A tyrosine on one of the target's helices is the landmark of this site, with the antibody's heavy-chain loops gathered around it. The target is the UPF0102 protein AN396_10760 from an unclassified Candidatus Epulonipiscium, possibly just one domain of it. The binder is an antibody Fv made of a VH and a VL. Nothing here is measured: the structures are computed, and every verdict on binding comes from a predicted score for the interface.

Target sequence: MQERKTSVEIGKYYEDVAAQFLIDKGYTILKRNYRKKYEGEIDIICQRDDNIVFVEVKYRKSVRYGFPREFITYKKQNRIITVSKYYMMEEYNYDAVYTYDVIEICNDNINHIENAFFGG

Starting design: VH: QVQLQQSGSELVRPGASVKLSCKASGYDFTKYEIHWVKQRPGQGLEWIGTIITTLGKAYYDEKFKNKATLTVDTSSSTAFMQLSSLTSEDSAVYFCTRRPTYATRFNGFQYWGQGTLVTVSA VL: QAVVTQESALTTSPGETVTLTCRSSTGADIRDFLVNWVQEKPDHFFTGLIGDTSNRFPGVPARFSGSLIGHKAALTITGAQTEDESVYFCALIQDGLAVFGGGTKLTVL

Predicted complex (target, then binder):
């Protein structure tokens, strides 16, 4: 039987690594893989102090060029922003400060990019 | 000091199941993955799988997906591996070892348990 | 299935420098892995020597070093000692998965 790890399985592992990293950094995980049908999905929703953080997890394999391209397309940003607004409405978080963060992982090295983009 | 203390030897019959334990001490159990490794006599090492201890999420080598089940009890800092449907090919020494979940520190398999011998005898 | 290849056996003498190698037989770039080196002493006593390709674990003698040489990972023992007679395994780690080599039996005469 040929060894195979699908992109879904690899993604789940790195989301778990990111969740552990956030917990170690003092965040509380509020929700994982929060999805709105036809709108999209947010990988991790967490909180530290009174700041709600919507986190996108990215991973990359290459160490050849060492120069990350860490931005998320405007299309992906808009989907994350839309889904986050559904979350805030459903959880009644009217007074929360919130940010959109990216966690980038390469060979277990983590780059946490706080306030990677803005939604409003 | 870091220590991984494994459960004692097992003599079991074909078709049975066995549950091995690995008790950690001397460090924060929740900051490390626990990995399990098989060594048959005269053979090298086979990696079985890993478990992220804080989350209880396990990942396996394809050969062991239907053989091994990894779990943890964080309150006792103990990892477990259940081996099911045992055959003579499962006779081996089984080790636990730890690795940091991510590389903010020195990353690798520094500390190992002493091993648990499993003998499957008809 | 990924396969990791190591020399099956090497012989050296006290005071000599010996290099053990480790590569992926699937053609994967060794730079995309975290490379570990582990020593097995008699009676199944395992301990880590090198993590993250070149980083010596605390307490490991300075004569052990890890590096990359071309498409291989290498464990170099500079000034080998009789107690270095052991079996040495490398492991390639990627995406939470690890694969061990078959081990190199080092004899020091």
């Amino acid at each position: 039987m040929q060894e195979r790890k699908t992109s879904v399985e690899i993604g789940k592992y790195y989301e778990d690594v990111a969740a552990q990293f956030l917990i170690d950094k003092g965040y509380t995980i509020l929700k994982r893989n929060y999805r709105k049908k036809y709108e999209g999905e947010i990988d991790i929703i967490c909180q530290r102090d009174d700041n709600i953080v919507f986190v996108e997890v990215k991973y990359r394999k290459s160490v050849r060029y060492g120069f990350p391209r860490e931005f998320i397309t405007y299309k992906k940003q808009n989907r994350i922003i839309t889904v986050s607004k559904y979350y805030m409405m459903e959880e009644y978080n009217y007074d929360a400060v919130y940010t959109y963060d990216v966690i980038e992982i390469c060979n277990d090295n983590i780059n946490h990019i706080e306030n990677a983009f803005f939604g409003g | 000091q870091v220590q991984l203390q494994q459960s004692g030897s097992e003599l079991v019959r074909p078709g049975a199941s066995v549950k091995l334990s690995c008790k950690a001490s001397g460090y924060d159990f929740t900051k490390y993955e626990i990995h399990w490794v098989k060594q048959r006599p005269g053979q090298g090492l086979e990696w079985i799988g890993t478990i992220i201890t804080t989350l209880g999420k396990a990942y396996y080598d394809e050969k062991f997906k239907n053989k091994a089940t990894l779990t943890v009890d964080t309150s006792s800092s103990t990892a477990f591996m259940q081996l099911s449907s045992l055959t003579s090919e499962d006779s081996a020494v089984y080790f636990c070892t730890r690795r940091p979940t991510y590389a903010t520190r020195f990353n690798g398999f520094q500390y190992w348990g002493q091993g648990t011998l499993v003998t499957v005898s008809a | 299935q990924a396969v990791v290849t190591q020399e099956s056996a090497l012989t050296t003498s006290p005071g000599e420098t010996v290099t053990l190698t480790c590569r992926s037989s699937t053609g994967a770039d060794i730079r995309d892995f975290l490379v570990n080196w582990v020593q097995e002493k008699p009676d199944h006593f395992f301990t880590g020597l090198i993590g993250d390709t070149s980083n010596r674990f605390p307490g490991v003698p300075a004569r052990f070093s890890g590096s990359l040489i071309g498409h291989k990972a290498a464990l170099t023992i500079t000034g080998a000692q009789t107690e270095d007679e052991s079996v040495y395994f490398c492991a390639l780690i990627q995406d939470g998965l690890a694969v061990f080599g078959g081990g190199t039996k080092l004899t020091v005469l």

Residues are numbered sequentially along each chain, not by an antibody scheme. Binder residues carry the prefix VH or VL, and those without one belong to the target. The landmark tyrosine is Y13. D16, Q20, I23 and D24 follow it along the helical surface, and N107 and D108 lie in a loop.

## Threonine at VH 59

What happens with VH Y59->T, in CDR-H2? The candidate is a far poorer predicted binder than the starting design. The tyrosine packs against Y13 and hydrogen-bonds to D16 and to the backbone of K12 and Y13. With threonine, the complex can no longer be modelled with confidence. Threonine has a hydroxyl too, but probably holds it too close to the backbone to reach these partners, and it has no ring to lay against Y13.

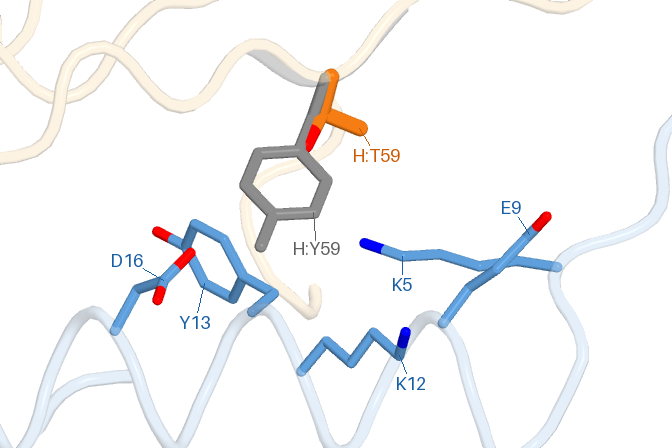
VH Y59->T laid onto the earlier design's pose, with the old side chain in gray, the new one in orange, and target residues including K12, Y13 and D16 in blue. In every panel, a dashed line is a polar contact in that particular model; the text follows the consensus of the predictions, so the two can differ.

## Tyrosine at VH 54

How does VH T54->Y, also in CDR-H2, compare with the start? It is inferior by the score. Threonine packs on Q20 and I23 and hydrogen-bonds to Q20, while tyrosine keeps only the packing. Nearby, VH K57 trades its packing on D16 for a salt bridge. The large, rigid ring may fit awkwardly against the helix, though the contacts alone do not establish the cause.

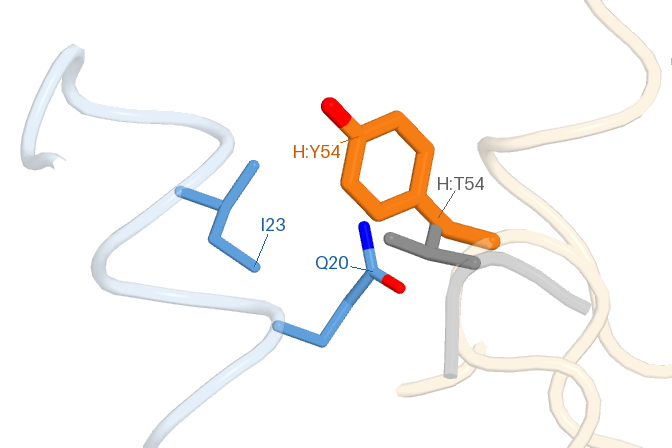
VH T54->Y beside Q20 and I23.

## Proline at VH 99

What does VH R99->P do in CDR-H3? It brings a large predicted loss. Arginine links separate parts of the site, with a hydrogen bond to Y13 and a salt bridge to D108, and the proline candidate has no reliable binding pose. Proline can make neither interaction and also constrains the backbone, so lost chemistry and an altered loop shape could both contribute.

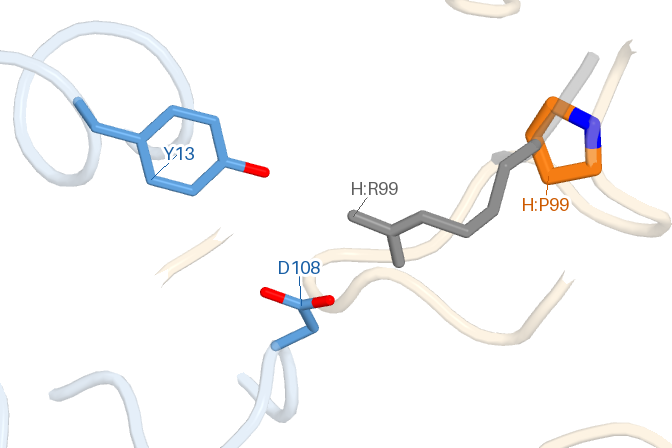
VH R99->P laid onto the earlier design's pose, with Y13 and D108.

## Valine at VL 33

Where does VL F33->V, in CDR-L1, leave the design? The score is about level, so the starting design stays. Phenylalanine only grazes N107, and valine makes no consistent contact with the target. The ring seems to contribute too little to be missed.

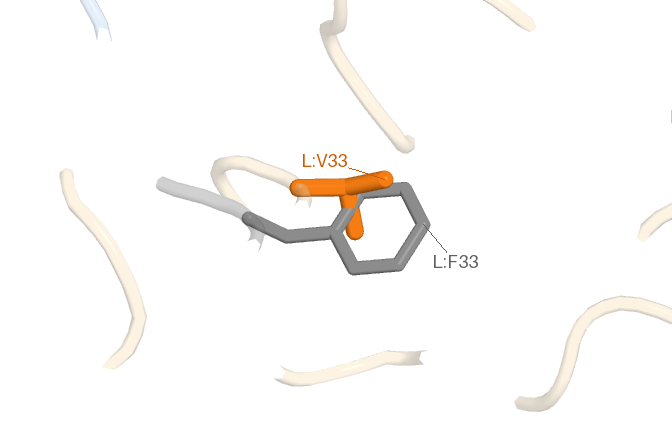
VL F33->V, with no target residue close enough to be drawn.

## Aspartate at VH 55

How does VH L55->D fare in CDR-H2? This candidate is far inferior by the score. Leucine rests against D16, whereas the aspartate version yields no trustworthy pose. The change would set one carboxylate beside another, so repulsion, added to the loss of nonpolar packing, is the likely cause.

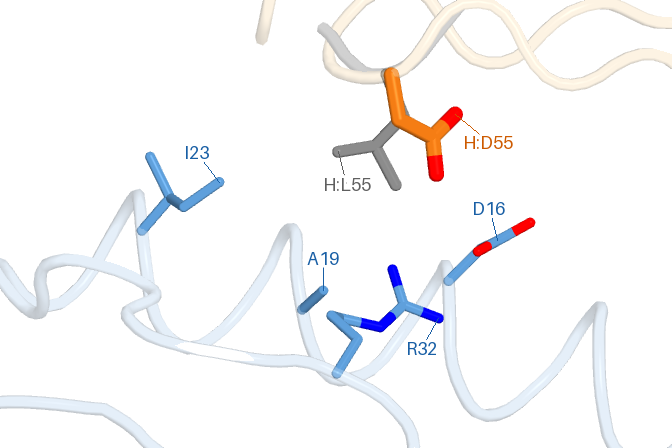
VH L55->D laid onto the earlier design's pose, with D16, A19, I23 and R32.

## Serine at VL 33

What follows from VL F33->S? There is no real predicted gain or loss, and the change is not kept. Like valine, serine gives up the faint touch on N107 and finds no steady partner. Since a nonpolar and a polar replacement do equally well, this position appears to lie at the margin of the interface.

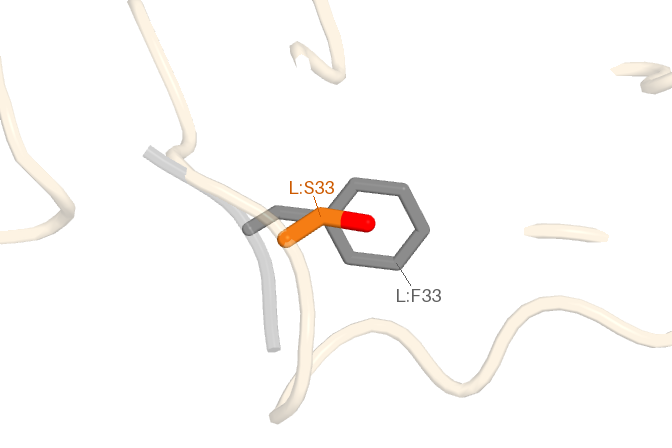
VL F33->S, with no target residue near enough to be shown.

## Asparagine at VH 59

What is the effect of VH Y59->N? The result is a much poorer predicted binder. The tyrosine's contacts with K12, Y13 and D16 again give way to an uncertain pose. An amide can both donate and accept hydrogen bonds, but asparagine, like threonine, is short and not aromatic. The two results suggest that polarity is not enough without the reach and flat surface of the ring.

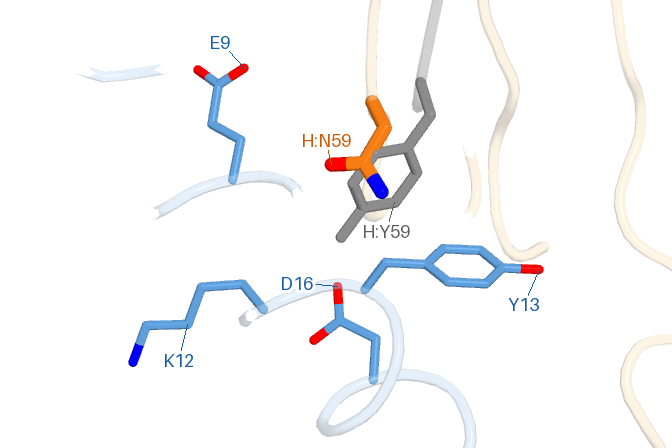
VH Y59->N with E9, K12, Y13 and D16.

## Serine at VH 54

How does VH T54->S score? It roughly ties with the starting design, which remains the best design so far. Serine keeps the hydrogen bond to Q20 but, lacking threonine's methyl group, loses the packing on Q20 and I23. VH K57 gains a salt bridge to D16. Either threonine's packing is worth little or the salt bridge makes up for it.

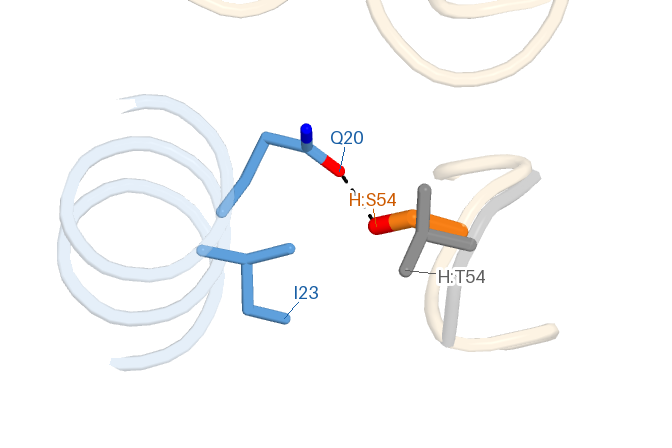
VH T54->S next to Q20 and I23.

## Arginine at VH 52

What comes of VH I52->R, in CDR-H2? The predicted loss is large. Isoleucine packs against Y13 and D16, and with arginine no dependable pose emerges. A positive charge near D16 might look attractive, but a salt bridge needs room and suitable geometry. The long, charged chain probably cannot fit a space that a compact nonpolar one fills.

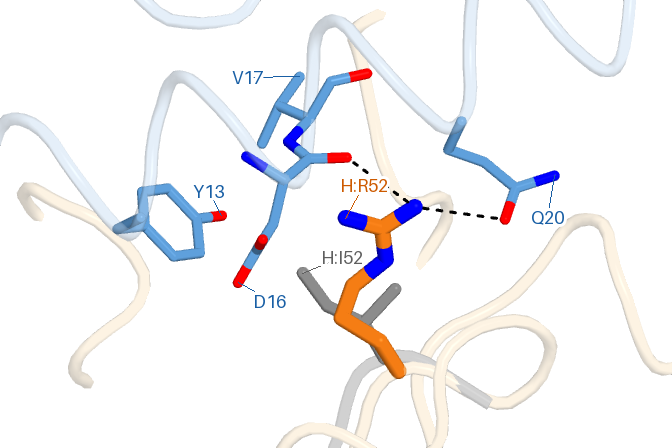
VH I52->R among Y13, D16, V17 and Q20.

## Phenylalanine at VL 97

How does VL L97->F, in CDR-L3, turn out? It is a better predicted binder and becomes the best design so far. Both residues pack on K5, in the target's N-terminal loop, and VH E33 now also packs on Y13. The ring may offer a broader surface to the lysine's hydrocarbon stem, or help seat the neighbouring heavy-chain loop.

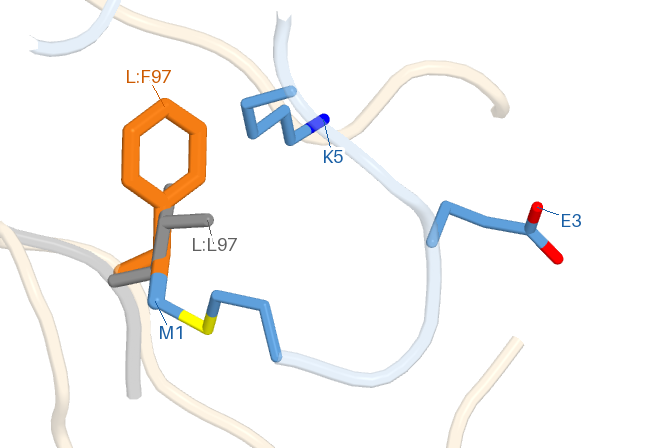
VL L97->F with M1, E3 and K5.

## Glutamine at VH 33

With VL F97 in place, what does VH E33->Q do in CDR-H1? The candidate is superior by the score, and the change is carried forward. Glutamate hydrogen-bonds to Y13 and packs on it, while glutamine keeps just the hydrogen bond, so added contact cannot be the explanation. More plausibly, a neutral amide is easier to bury than a carboxylate, particularly at a site that includes the acidic D16 and D108.

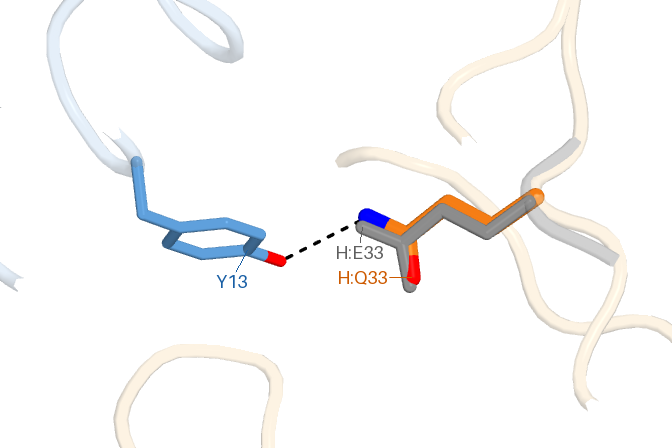
VH E33->Q beside Y13.

## Leucine at VH 102

What about VH Y102->L, in CDR-H3? It gives a predicted loss against the best design so far. Tyrosine spans F21, D24 and I110 and hydrogen-bonds to D24. Leucine reaches only F21, and the adjacent VH T101 loses its packing on V17. This patch seems to call for a broad ring with a polar tip, which nonpolar character alone cannot replace.

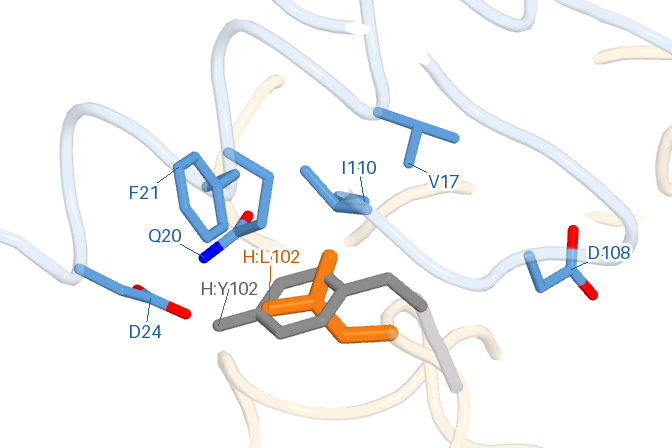
VH Y102->L with target residues including V17, F21, D24 and I110.

## Arginine at VL 34

How does VL L34->R, in CDR-L1, compare? Predicted binding is essentially unchanged, and leucine stays. In the best design so far, leucine packs on D108. Arginine packs on N107 as well, hydrogen-bonds to its backbone and forms a salt bridge with D108, while VH Y59 loses a packing contact with E9. The richer contacts bring no net benefit, perhaps because ordering a flexible chain and stripping water from its charge cost as much as they return.

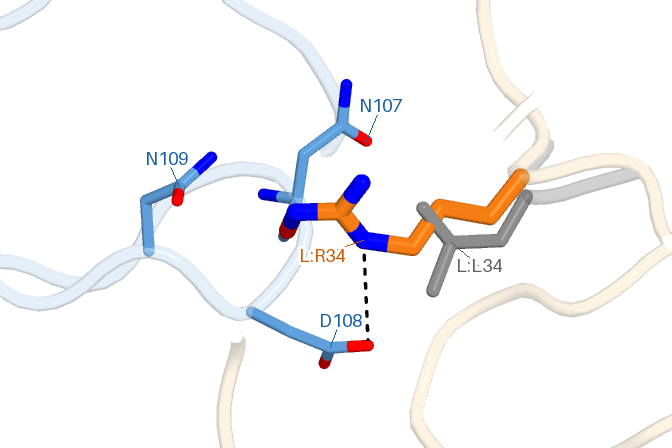
VL L34->R with N107, D108 and N109.

## Leucine at VH 54

What results from VH T54->L? It is a predicted gain, and the candidate takes over as the best design so far. Leucine packs on Q20 and I23 but gives up threonine's hydrogen bond to Q20, and VH Y59 loses its packing on E9. That hydrogen bond is evidently dispensable, so its absence is unlikely to be the whole reason for tyrosine's result here. A medium-sized aliphatic chain probably covers I23 better than threonine or serine, without the bulk of a ring.

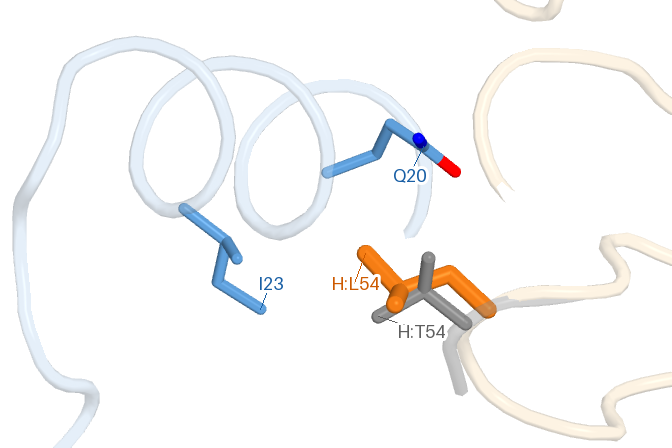
VH T54->L against Q20 and I23.

## Tryptophan at VH 54

How does VH L54->W perform? It is a poorer predicted binder than the leucine design, which stays. Tryptophan keeps the packing on Q20 and I23, extends it to A19 and hydrogen-bonds to Q20. Elsewhere, however, VH K31 comes off D24, VH K57 comes off D16, and VH R99 loses its hydrogen bond to Y13. The big ring appears to win local contact at the expense of the wider fit, consistent with tyrosine also being unfavorable here.

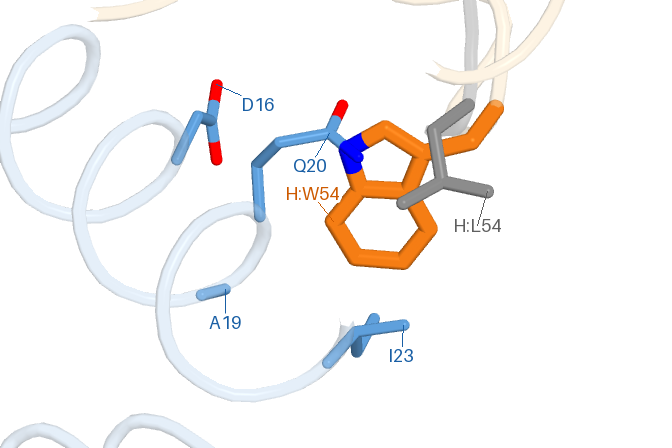
VH L54->W with D16, A19, Q20 and I23.

## Asparagine at VH 103

What does VH A103->N bring to CDR-H3? It is neither clearly superior nor inferior by the score, and is not kept. Both residues pack on D108 and N109 and make a backbone-to-backbone hydrogen bond with D108. Asparagine adds a hydrogen bond to N109, and VH Y59 regains its packing on E9. The shared backbone contact may be what counts, with the new bond merely replacing one to water.

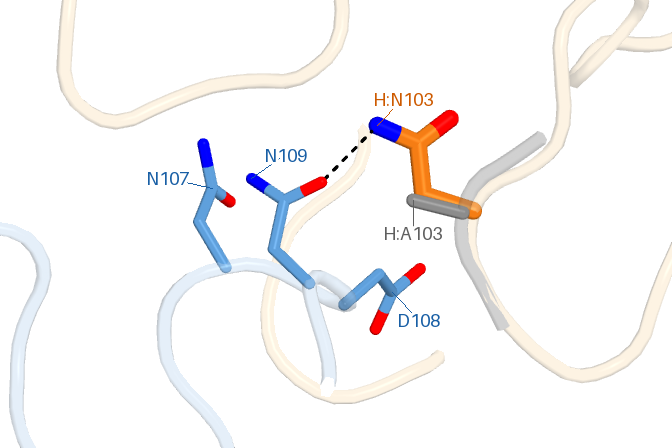
VH A103->N with N107, D108 and N109.

## The resulting design

The best design overall carries VH E33->Q / VH T54->L / VL L97->F. It is a far better predicted binder than the start, and its interface is modelled with confidence.

Final design: VH: QVQLQQSGSELVRPGASVKLSCKASGYDFTKYQIHWVKQRPGQGLEWIGTIITLLGKAYYDEKFKNKATLTVDTSSSTAFMQLSSLTSEDSAVYFCTRRPTYATRFNGFQYWGQGTLVTVSA VL: QAVVTQESALTTSPGETVTLTCRSSTGADIRDFLVNWVQEKPDHFFTGLIGDTSNRFPGVPARFSGSLIGHKAALTITGAQTEDESVYFCALIQDGFAVFGGGTKLTVL

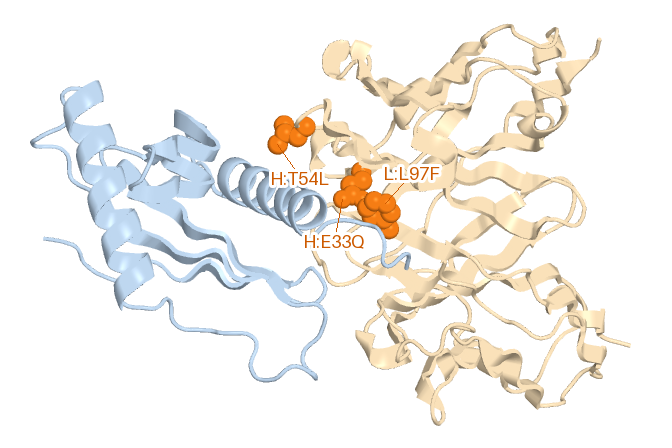
The whole final complex, with the target in pale blue, the binder in pale orange, and the side chains that differ from the start as orange spheres.

## What this target wants

The predictions favor preserving the core around Y13 and D16: a tyrosine at VH 59, compact nonpolar residues at VH 52 and VH 55, and an arginine at VH 99 linking Y13 to D108. They also favor a tyrosine at VH 102 to cover F21, D24 and I110. Around this core, they prefer a neutral amide at VH 33 to hydrogen-bond with Y13, a medium-sized aliphatic chain at VH 54 against Q20 and I23, and an aromatic ring at VL 97 against K5.

VL 33 tolerates smaller residues, and extra polar contacts from VL 34 or VH 103 earn no predicted gain. The computed results argue against short polar residues at VH 59, a negative charge at VH 55 facing D16, a long charged chain at VH 52, proline at VH 99, leucine at VH 102 and bulky rings at VH 54.